# Tuning a nanobody against a rhodanese-like protein

A tyrosine sits in a loop just past a helix of our target, a rhodanese-like domain-containing protein from Flavobacteriaceae. The starting nanobody gathers its CDR2 loop around that ring.

Target: MRISSNYANITFSGICWIPQLSFVMIADGLDKKIANGAIILDVRTTGEYATGHINGSINIPLGAIRERYNELYSKKTYITNCSHGLRSVKVEDLLKELGFKNIYNGGAWTDLEKIINEQKK

Starting nanobody: QVQLVESGGGLVQPGGRLRLSCAASGFTSSGPEMQWYRQSPGTERELVAAINGAGTITDYGDSVKGRFTISRDNAKTTVYLEMNSLKPEDTATYYCSAKYRGKNYWGRGTQVTVSS

Co-folded model of the target and the binder:
Amino acid sequence: MRISSNYANITFSGICWIPQLSFVMIADGLDKKIANGAIILDVRTTGEYATGHINGSINIPLGAIRERYNELYSKKTYITNCSHGLRSVKVEDLLKELGFKNIYNGGAWTDLEKIINEQKK
Amino acid sequence: QVQLVESGGGLVQPGGRLRLSCAASGFTSSGPEMQWYRQSPGTERELVAAINGAGTITDYGDSVKGRFTISRDNAKTTVYLEMNSLKPEDTATYYCSAKYRGKNYWGRGTQVTVSS
């Protein structure tokens, strides 16, 4: 689906987006949020993070969010990522429940990295 | 339950300093994200300063940046606002606020008056 930028409800139940749909989600302002200093929050395990991650991202695994969310600040913009999108959605929902309003799902870290690399042009 | 109590307000001359305290209770963790807001009669409440629960990230309103400092002591569950170089424009009721489990909590406020 190539339909435009109003699909902020990419919080579907953890289904990982194919790359073509990732282009559609770029139009929802993730690129602008990254350009404006959004913080990438990688919610994979520490072992996964160590094998490869987006430069400059911070790592708080999904299982540690309830213990470590006080390291975040509610007025910052966070873009969550993981391997396949499932944990990103769970963390987004959890942080919104905890009162964070500027949380956005970035999906799989490799797809998000492509978006970031396109912004460097 | 959750309670926020501000103290340290008063009358001070321009160029003076004050330290506000916000004693927090009823939270079950290392402390919530905390804010100071202020409001003058006839105006909207404005953000003055904020600090995350860990005390590692701070934020300030443009009009107070460089003059005010927020800090916290999580062992005492208390947040402070150090106010330096006070101006008449800083005259307001100052409110402590907490973001906890998706809800905002407010103290009763403390009056700061900057006048010669």
């Amino acid at each position: 689906m190539r339909i435009s930028s109003n699909y902020a409800n990419i919080t579907f139940s953890g289904i990982c987006w194919i790359p073509q749909l990732s282009f559609v989600m770029i139009a929802d302002g993730l690129d602008k949020k990254i350009a404006n200093g959004a913080i990438i929050l990688d919610v994979r395990t520490t072992g996964e993070y160590a094998t490869g991650h987006i430069n400059g991202s911070i790592n708080i695994p999904l299982g540690a969010i309830r213990e470590r969310y006080n390291e975040l600040y509610s007025k910052k913009t966070y873009i969550t990522n993981c391997s396949h999108g499932l944990r990103s959605v769970k963390v987004e929902d959890l942080l919104k429940e905890l009162g964070f309003k500027n949380i956005y799902n970035g999906g799989a870290w490799t797809d998000l990295e492509k978006i970031i690399n396109e912004q460097k042009k | 339950q959750v309670q926020l109590v501000e103290s340290g307000g008063g009358l001070v001359q321009p160029g003076g300093r004050l330290r506000l305290s916000c004693a927090a209770s009823g939270f079950t963790s290392s402390g919530p994200e905390m804010q100071w807001y202020r409001q003058s009669p006839g105006t909207e409440r404005e953000l003055v300063a904020a600090i995350n629960g860990a005390g590692t990230i701070t934020d300030y309103g443009d009009s107070v940046k460089g003059r005010f400092t927020i800090s916290r002591d999580n062992a005492k569950t208390t947040v402070y606002l150090e106010m330096n170089s006070l101006k008449p424009e800083d005259t307001a009721t100052y409110y402590c606020s907490a973001k906890y489990r998706g809800k905002n909590y407010w103290g009763r406020g403390t009056q700061v008056t900057v006048s010669s």

The structures and binding effects here come from computation, not measurement. Numbering runs sequentially along each chain, without an antibody scheme.

The tyrosine is the target's Y73. The binder's A50, N52, I57 and D59 all touch it, and D59 also hydrogen-bonds to it. Each candidate changes the binder and is compared with the parent, the best design so far.

1. What do S30→F and N52→F do together? S30 in CDR1 grazes the target's N70, while N52 touches Y73 and hydrogen-bonds to the backbone of N70 and E71. Predicted binding is far weaker, with no reliable pose. Phenylalanine cannot make asparagine's side-chain bonds, though either ring could be responsible.

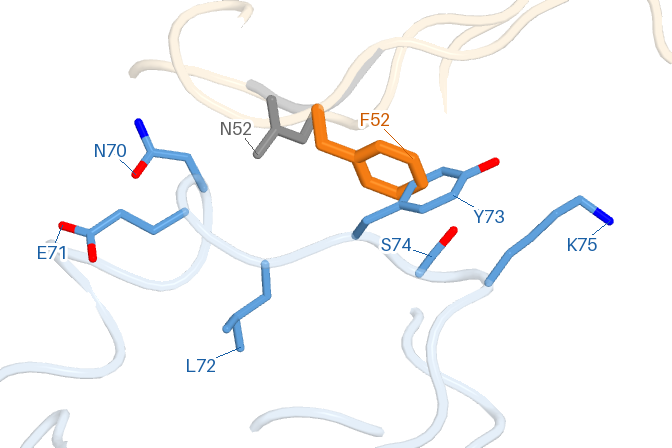
N52→F overlaid on the parent's pose near N70 to K75, with the old side chain gray, the new one orange and the target blue. In every panel, a dashed line is a polar contact in that particular model; a bond that most other predictions lack is treated as absent in the text.

2. How about E33→F with G53→S? E33 in CDR1 lies against the target's Y73 and hydrogen-bonds to S74; G53 in CDR2 bonds backbone to backbone with N70. The candidate is predicted to bind far more weakly, and its placement is uncertain. Losing the carboxylate or crowding the glycine's position could explain it.

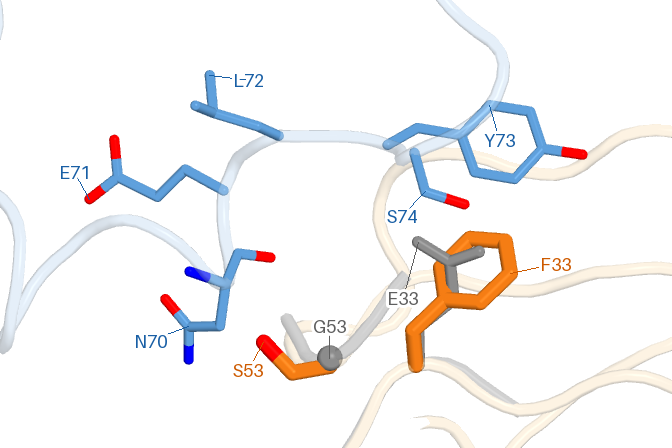
E33→F and G53→S overlaid on the parent's pose near N70, Y73 and S74.

3. Can E33→M pair with K99→L? Both original residues touch the target's S74, K99 reaching from CDR3. Predicted binding weakens sharply, leaving no trustworthy pose. Methionine has roughly glutamate's reach, but is a poor substitute for its hydrogen bonding.

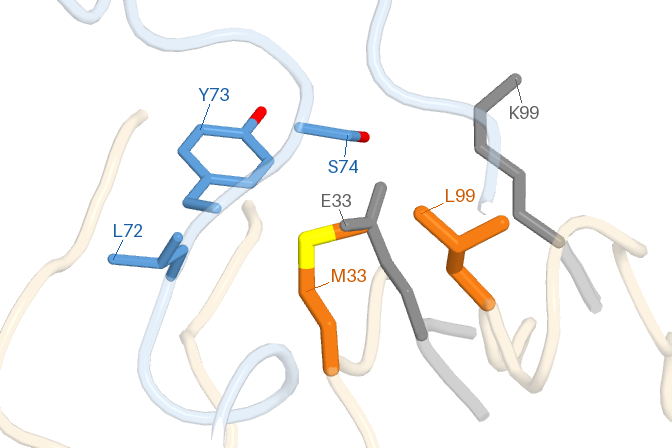
E33→M and K99→L beside the target's L72, Y73 and S74.

4. What comes of E33→L and A54→K? E33 holds the target's S74, and A54 in CDR2 rests on N70 and shares a backbone hydrogen bond with it. Modelled binding is much weaker, and the docking is unresolved. Another nonpolar replacement for E33 is suspect, but the lysine's effect cannot be separated.

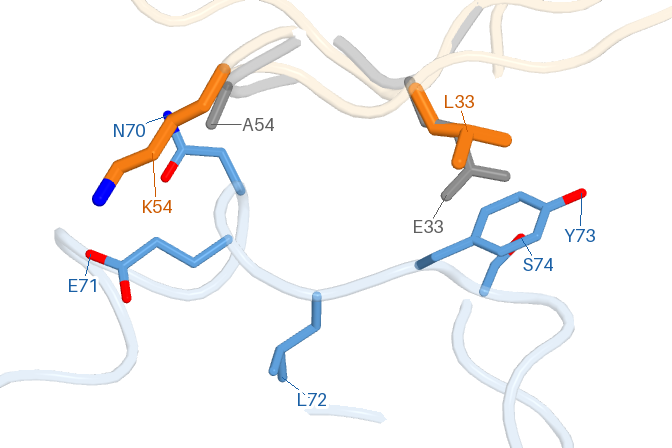
E33→L and A54→K overlaid on the parent's pose near N70, E71 and S74.

5. Do A50→F and N52→K suit the tyrosine? Both original residues touch the target's Y73, and N52 also bonds to the nearby backbone. Predicted binding falls steeply, with no dependable pose. The larger side chains may not fit around the ring.

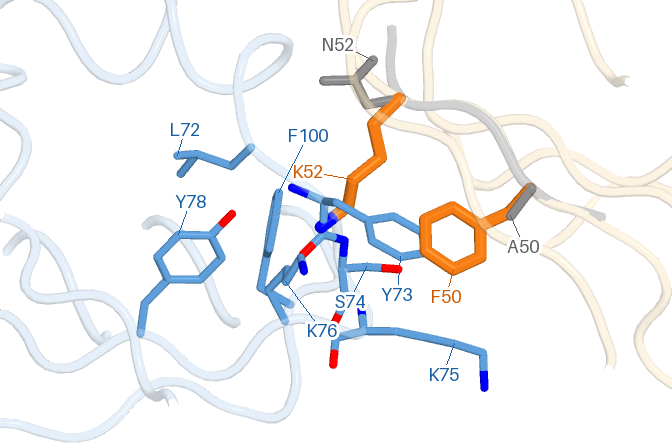
A50→F and N52→K overlaid on the parent's pose near L72, Y73 and S74.

6. What does I57→K do alone? I57 leans on the target's Y73. This one change makes predicted binding far weaker and the pose uncertain. A branched hydrocarbon probably covers the ring better than a flexible, charged chain.

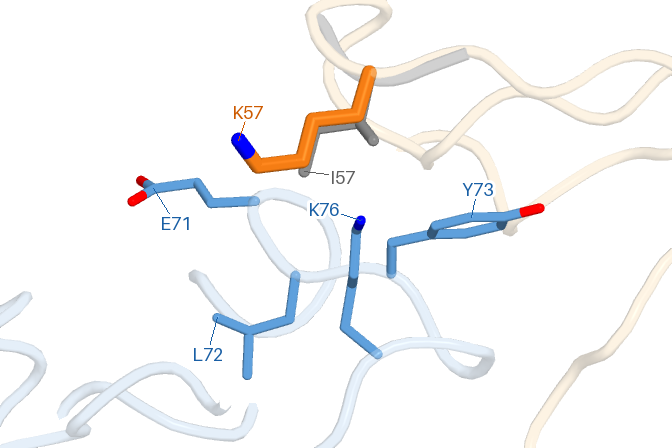
I57→K beside the target's E71, L72, Y73 and K76.

7. What about E33→L with A54→L? The original residues engage the target's Y73 and S74, and N70, respectively. The result is much weaker predicted binding, without a settled pose. Leucine at 33 fares alike with either partner at 54, which points toward the missing bonds to S74.

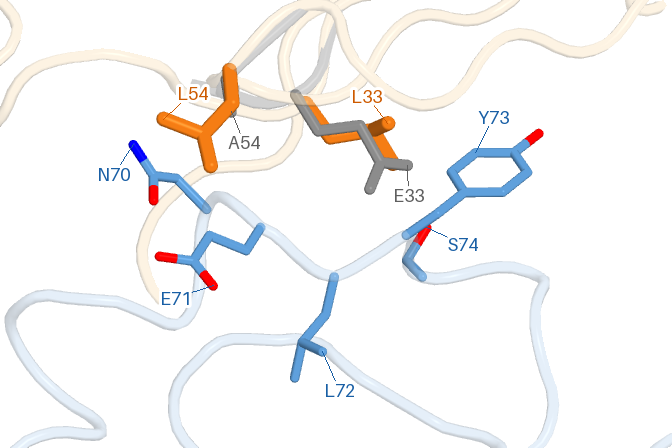
E33→L and A54→L overlaid on the parent's pose near N70, Y73 and S74.

8. How do N52→E and G102→N fare? N52 bonds to the target's backbone at N70 and E71, while G102 in CDR3 pairs its backbone with L98. Binding is predicted to be far weaker, and no clear pose emerges. Glutamate lacks asparagine's donor group, though replacing the glycine may also matter.

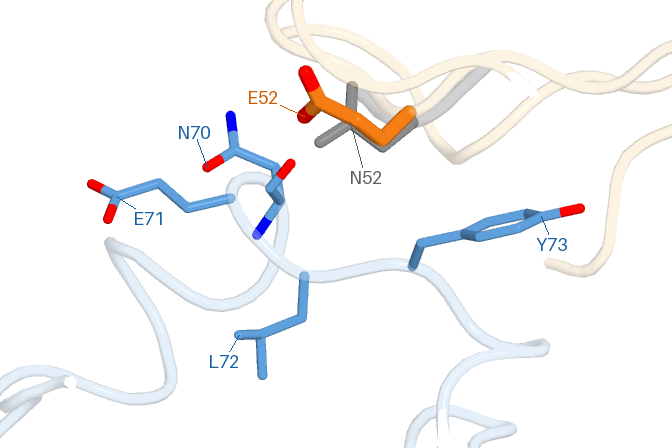
N52→E overlaid on the parent's pose near N70, E71 and Y73.

9. What follows from N52→D plus A54→L? Both original residues hydrogen-bond to the target's N70. Predicted binding is far weaker, with the arrangement in doubt. Aspartate matches asparagine's shape but cannot donate to a backbone carbonyl, suggesting that size alone is not enough. The leucine remains a possible contributor.

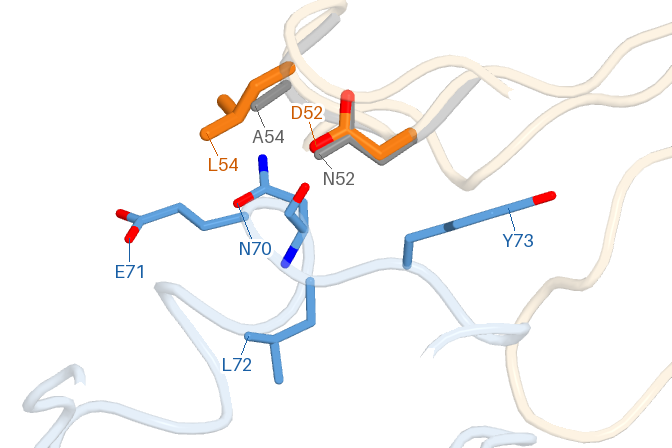
N52→D and A54→L overlaid on the parent's pose near N70, E71 and Y73.

10. What is the effect of G53→P? G53 pairs its backbone with the target's N70. Computed binding becomes much weaker, with no credible pose. Proline has no backbone NH and restricts the loop, so it probably disrupts that close approach.

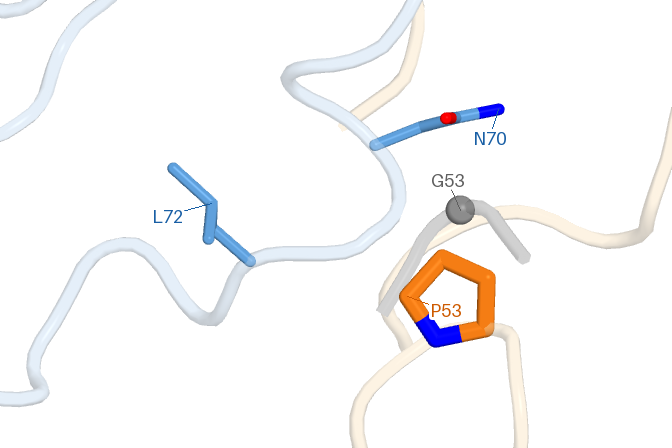
G53→P beside the target's N70 and L72.

11. What does A54→I do alone? A54 touches the target's N70 and bonds to its backbone. Predicted binding is stronger, and this candidate becomes the parent. Isoleucine keeps those contacts and also reaches E71, likely helping by covering more of the helix's end.

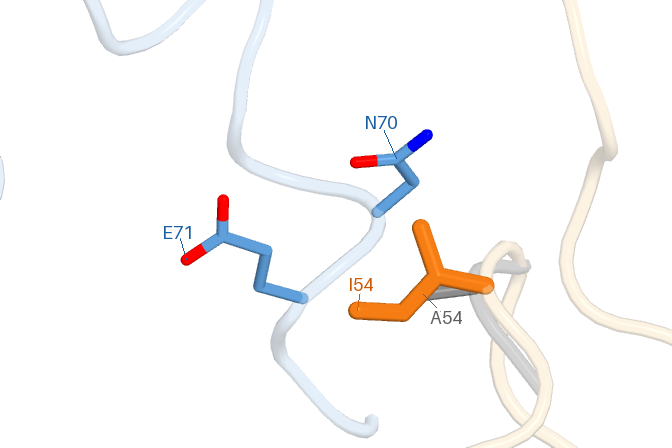
A54→I beside the target's N70 and E71.

12. How about S30→V with R101→Y? S30 only brushes the target's N70, as R101 in CDR3 does L98. The pair strengthens predicted binding, and both changes carry forward. V30 settles against E67, Y69 and N70. Y101 lies against Y69 and L98, with its backbone hydrogen-bonding to Y69, and the binder's G31 gains a backbone bond to N70. Fuller contact on both loops probably helps, though the credit cannot be divided.

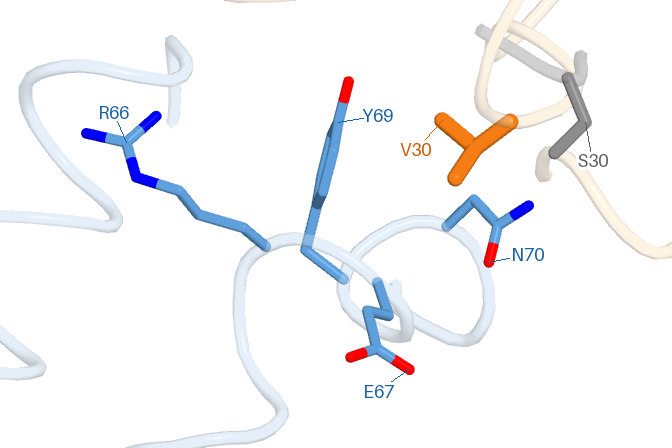
S30→V beside the target's R66, E67, Y69 and N70.

13. What do G31→D and K99→L bring? G31's backbone bonds to the target's N70, and K99 touches S74. Stronger predicted binding makes this the new parent. D31 keeps the bond, L99 meets the target's G99 instead of S74, and Y101 now touches R66, so CDR3 may be better seated. K99→L also appeared in candidate 3, which makes E33→M the likelier problem there.

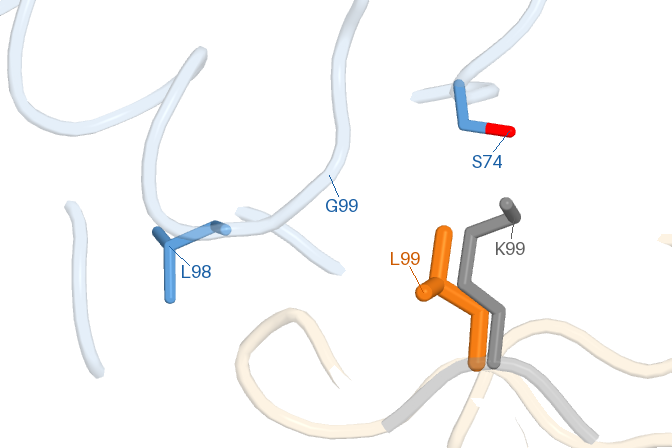
K99→L beside the target's S74, L98 and G99.

14. Is there room for G53→A and I57→V? G53 bonds to the target's N70, and I57 now touches both L72 and Y73. Predicted binding is weaker, so the parent stays. A53 touches N70 without the backbone bond, V57 loses L72, and V30 lifts off the helix. New contacts from the binder's Y37 to K75 and I54 to N70 apparently do not compensate.

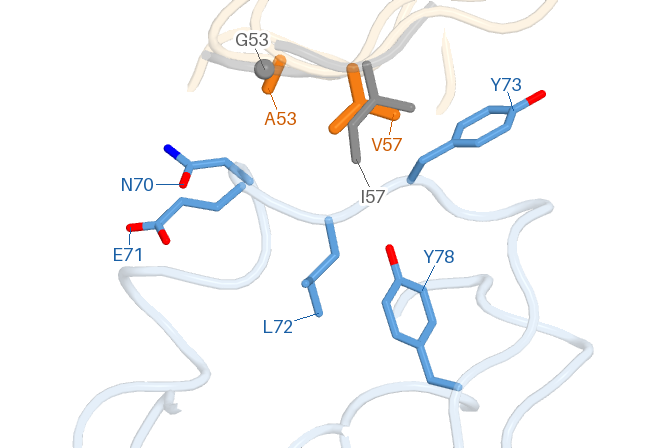
G53→A and I57→V beside the target's N70, L72 and Y73.

15. What does D31→S do? D31 bonds to the target's N70 through its own backbone. Predicted binding is essentially unchanged, and the parent is kept. Serine makes the same bond, although Y101 loses contact with R66. The charge at 31 seems dispensable, hinting that K99→L mattered more in candidate 13.

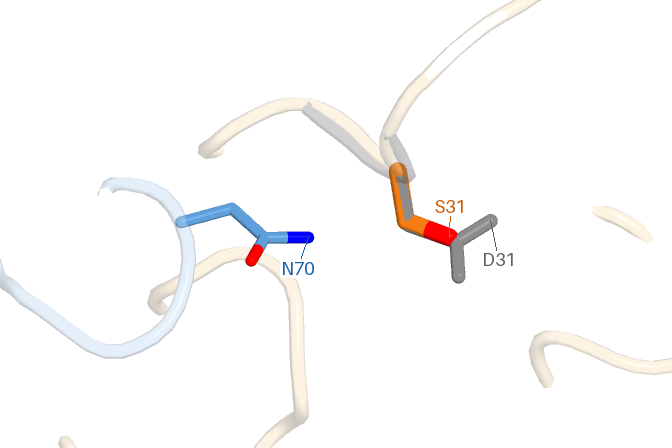
D31→S beside the target's N70.

16. How do I54→L and G102→R combine? I54 touches the target's E71 and bonds to N70, while G102 bonds to L98. This candidate is predicted to bind more weakly and is set aside. L54 keeps isoleucine's contacts, but R102 trades the backbone bond for contact with the target's E97 and G99. N52 regains a bond to N70, while D31 loses its own and Y101 leaves R66. The arginine may be displacing CDR3.

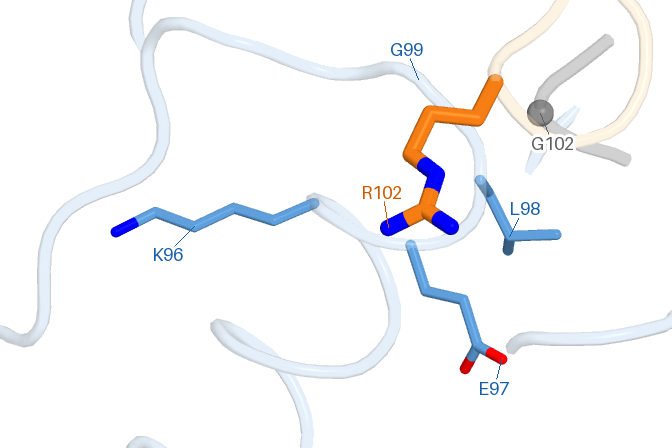
G102→R beside the target's E97, L98 and G99.

17. What about D31→S with I54→L? Both original residues bond to the target's N70 through their backbones, and I54 touches E71. Predicted binding holds about level, leaving the parent in place. The bonds survive, and L54 touches N70 and E71. Leucine therefore looks acceptable here, shifting suspicion to its partners in candidates 7, 9 and 16.

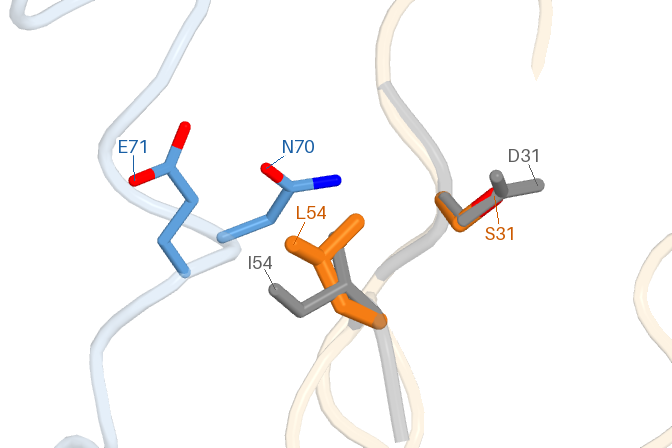
D31→S and I54→L beside the target's N70 and E71.

18. What happens with G53→R and I54→F? Both original residues pair their backbones with the target's N70, and I54 touches E71. Predicted binding is far weaker, with no convincing pose. Every candidate replacing G53 has lost ground, suggesting little room there, though phenylalanine may add to the crowding.

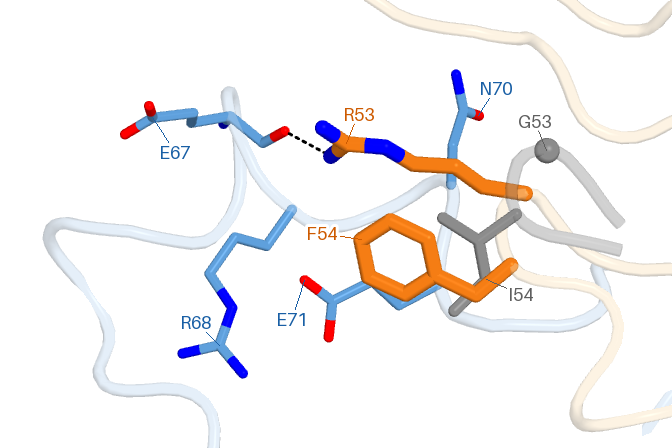
G53→R and I54→F beside the target's E67, R68, N70 and E71.

The best design is candidate 13, carrying S30→V, G31→D, A54→I, K99→L and R101→Y. Its predicted binding is far stronger than the start's, and its interface is modelled with confidence.

Final nanobody: QVQLVESGGGLVQPGGRLRLSCAASGFTSVDPEMQWYRQSPGTERELVAAINGIGTITDYGDSVKGRFTISRDNAKTTVYLEMNSLKPEDTATYYCSALYYGKNYWGRGTQVTVSS

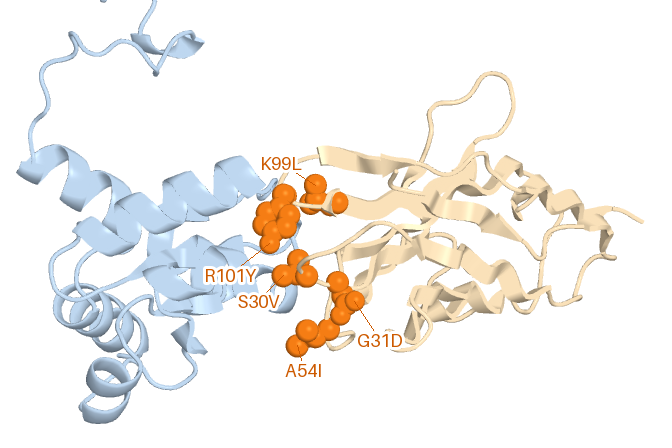
The final complex, with the target pale blue, the binder pale orange and side chains that differ from the start as orange spheres.

So what does this target want? The predictions favor a close fit around its Y73, supplied by the binder's small A50, amide-bearing N52, branched I57 and hydrogen-bonding D59, with E33 holding the neighboring S74. They also favor glycine at binder positions 53 and 102, where the backbone bonds to the target's N70 and L98.

Predicted gains come around that core, with isoleucine or leucine at binder position 54, valine at 30 together with tyrosine at 101, and probably leucine at 99. Position 31 accepts aspartate or serine.

The clearest changes to avoid are proline at 53 and lysine at 57, each tested alone. The paired changes also argue against a nonpolar residue at 33, extra bulk at 50, 53 or 102, and giving up the asparagine at 52.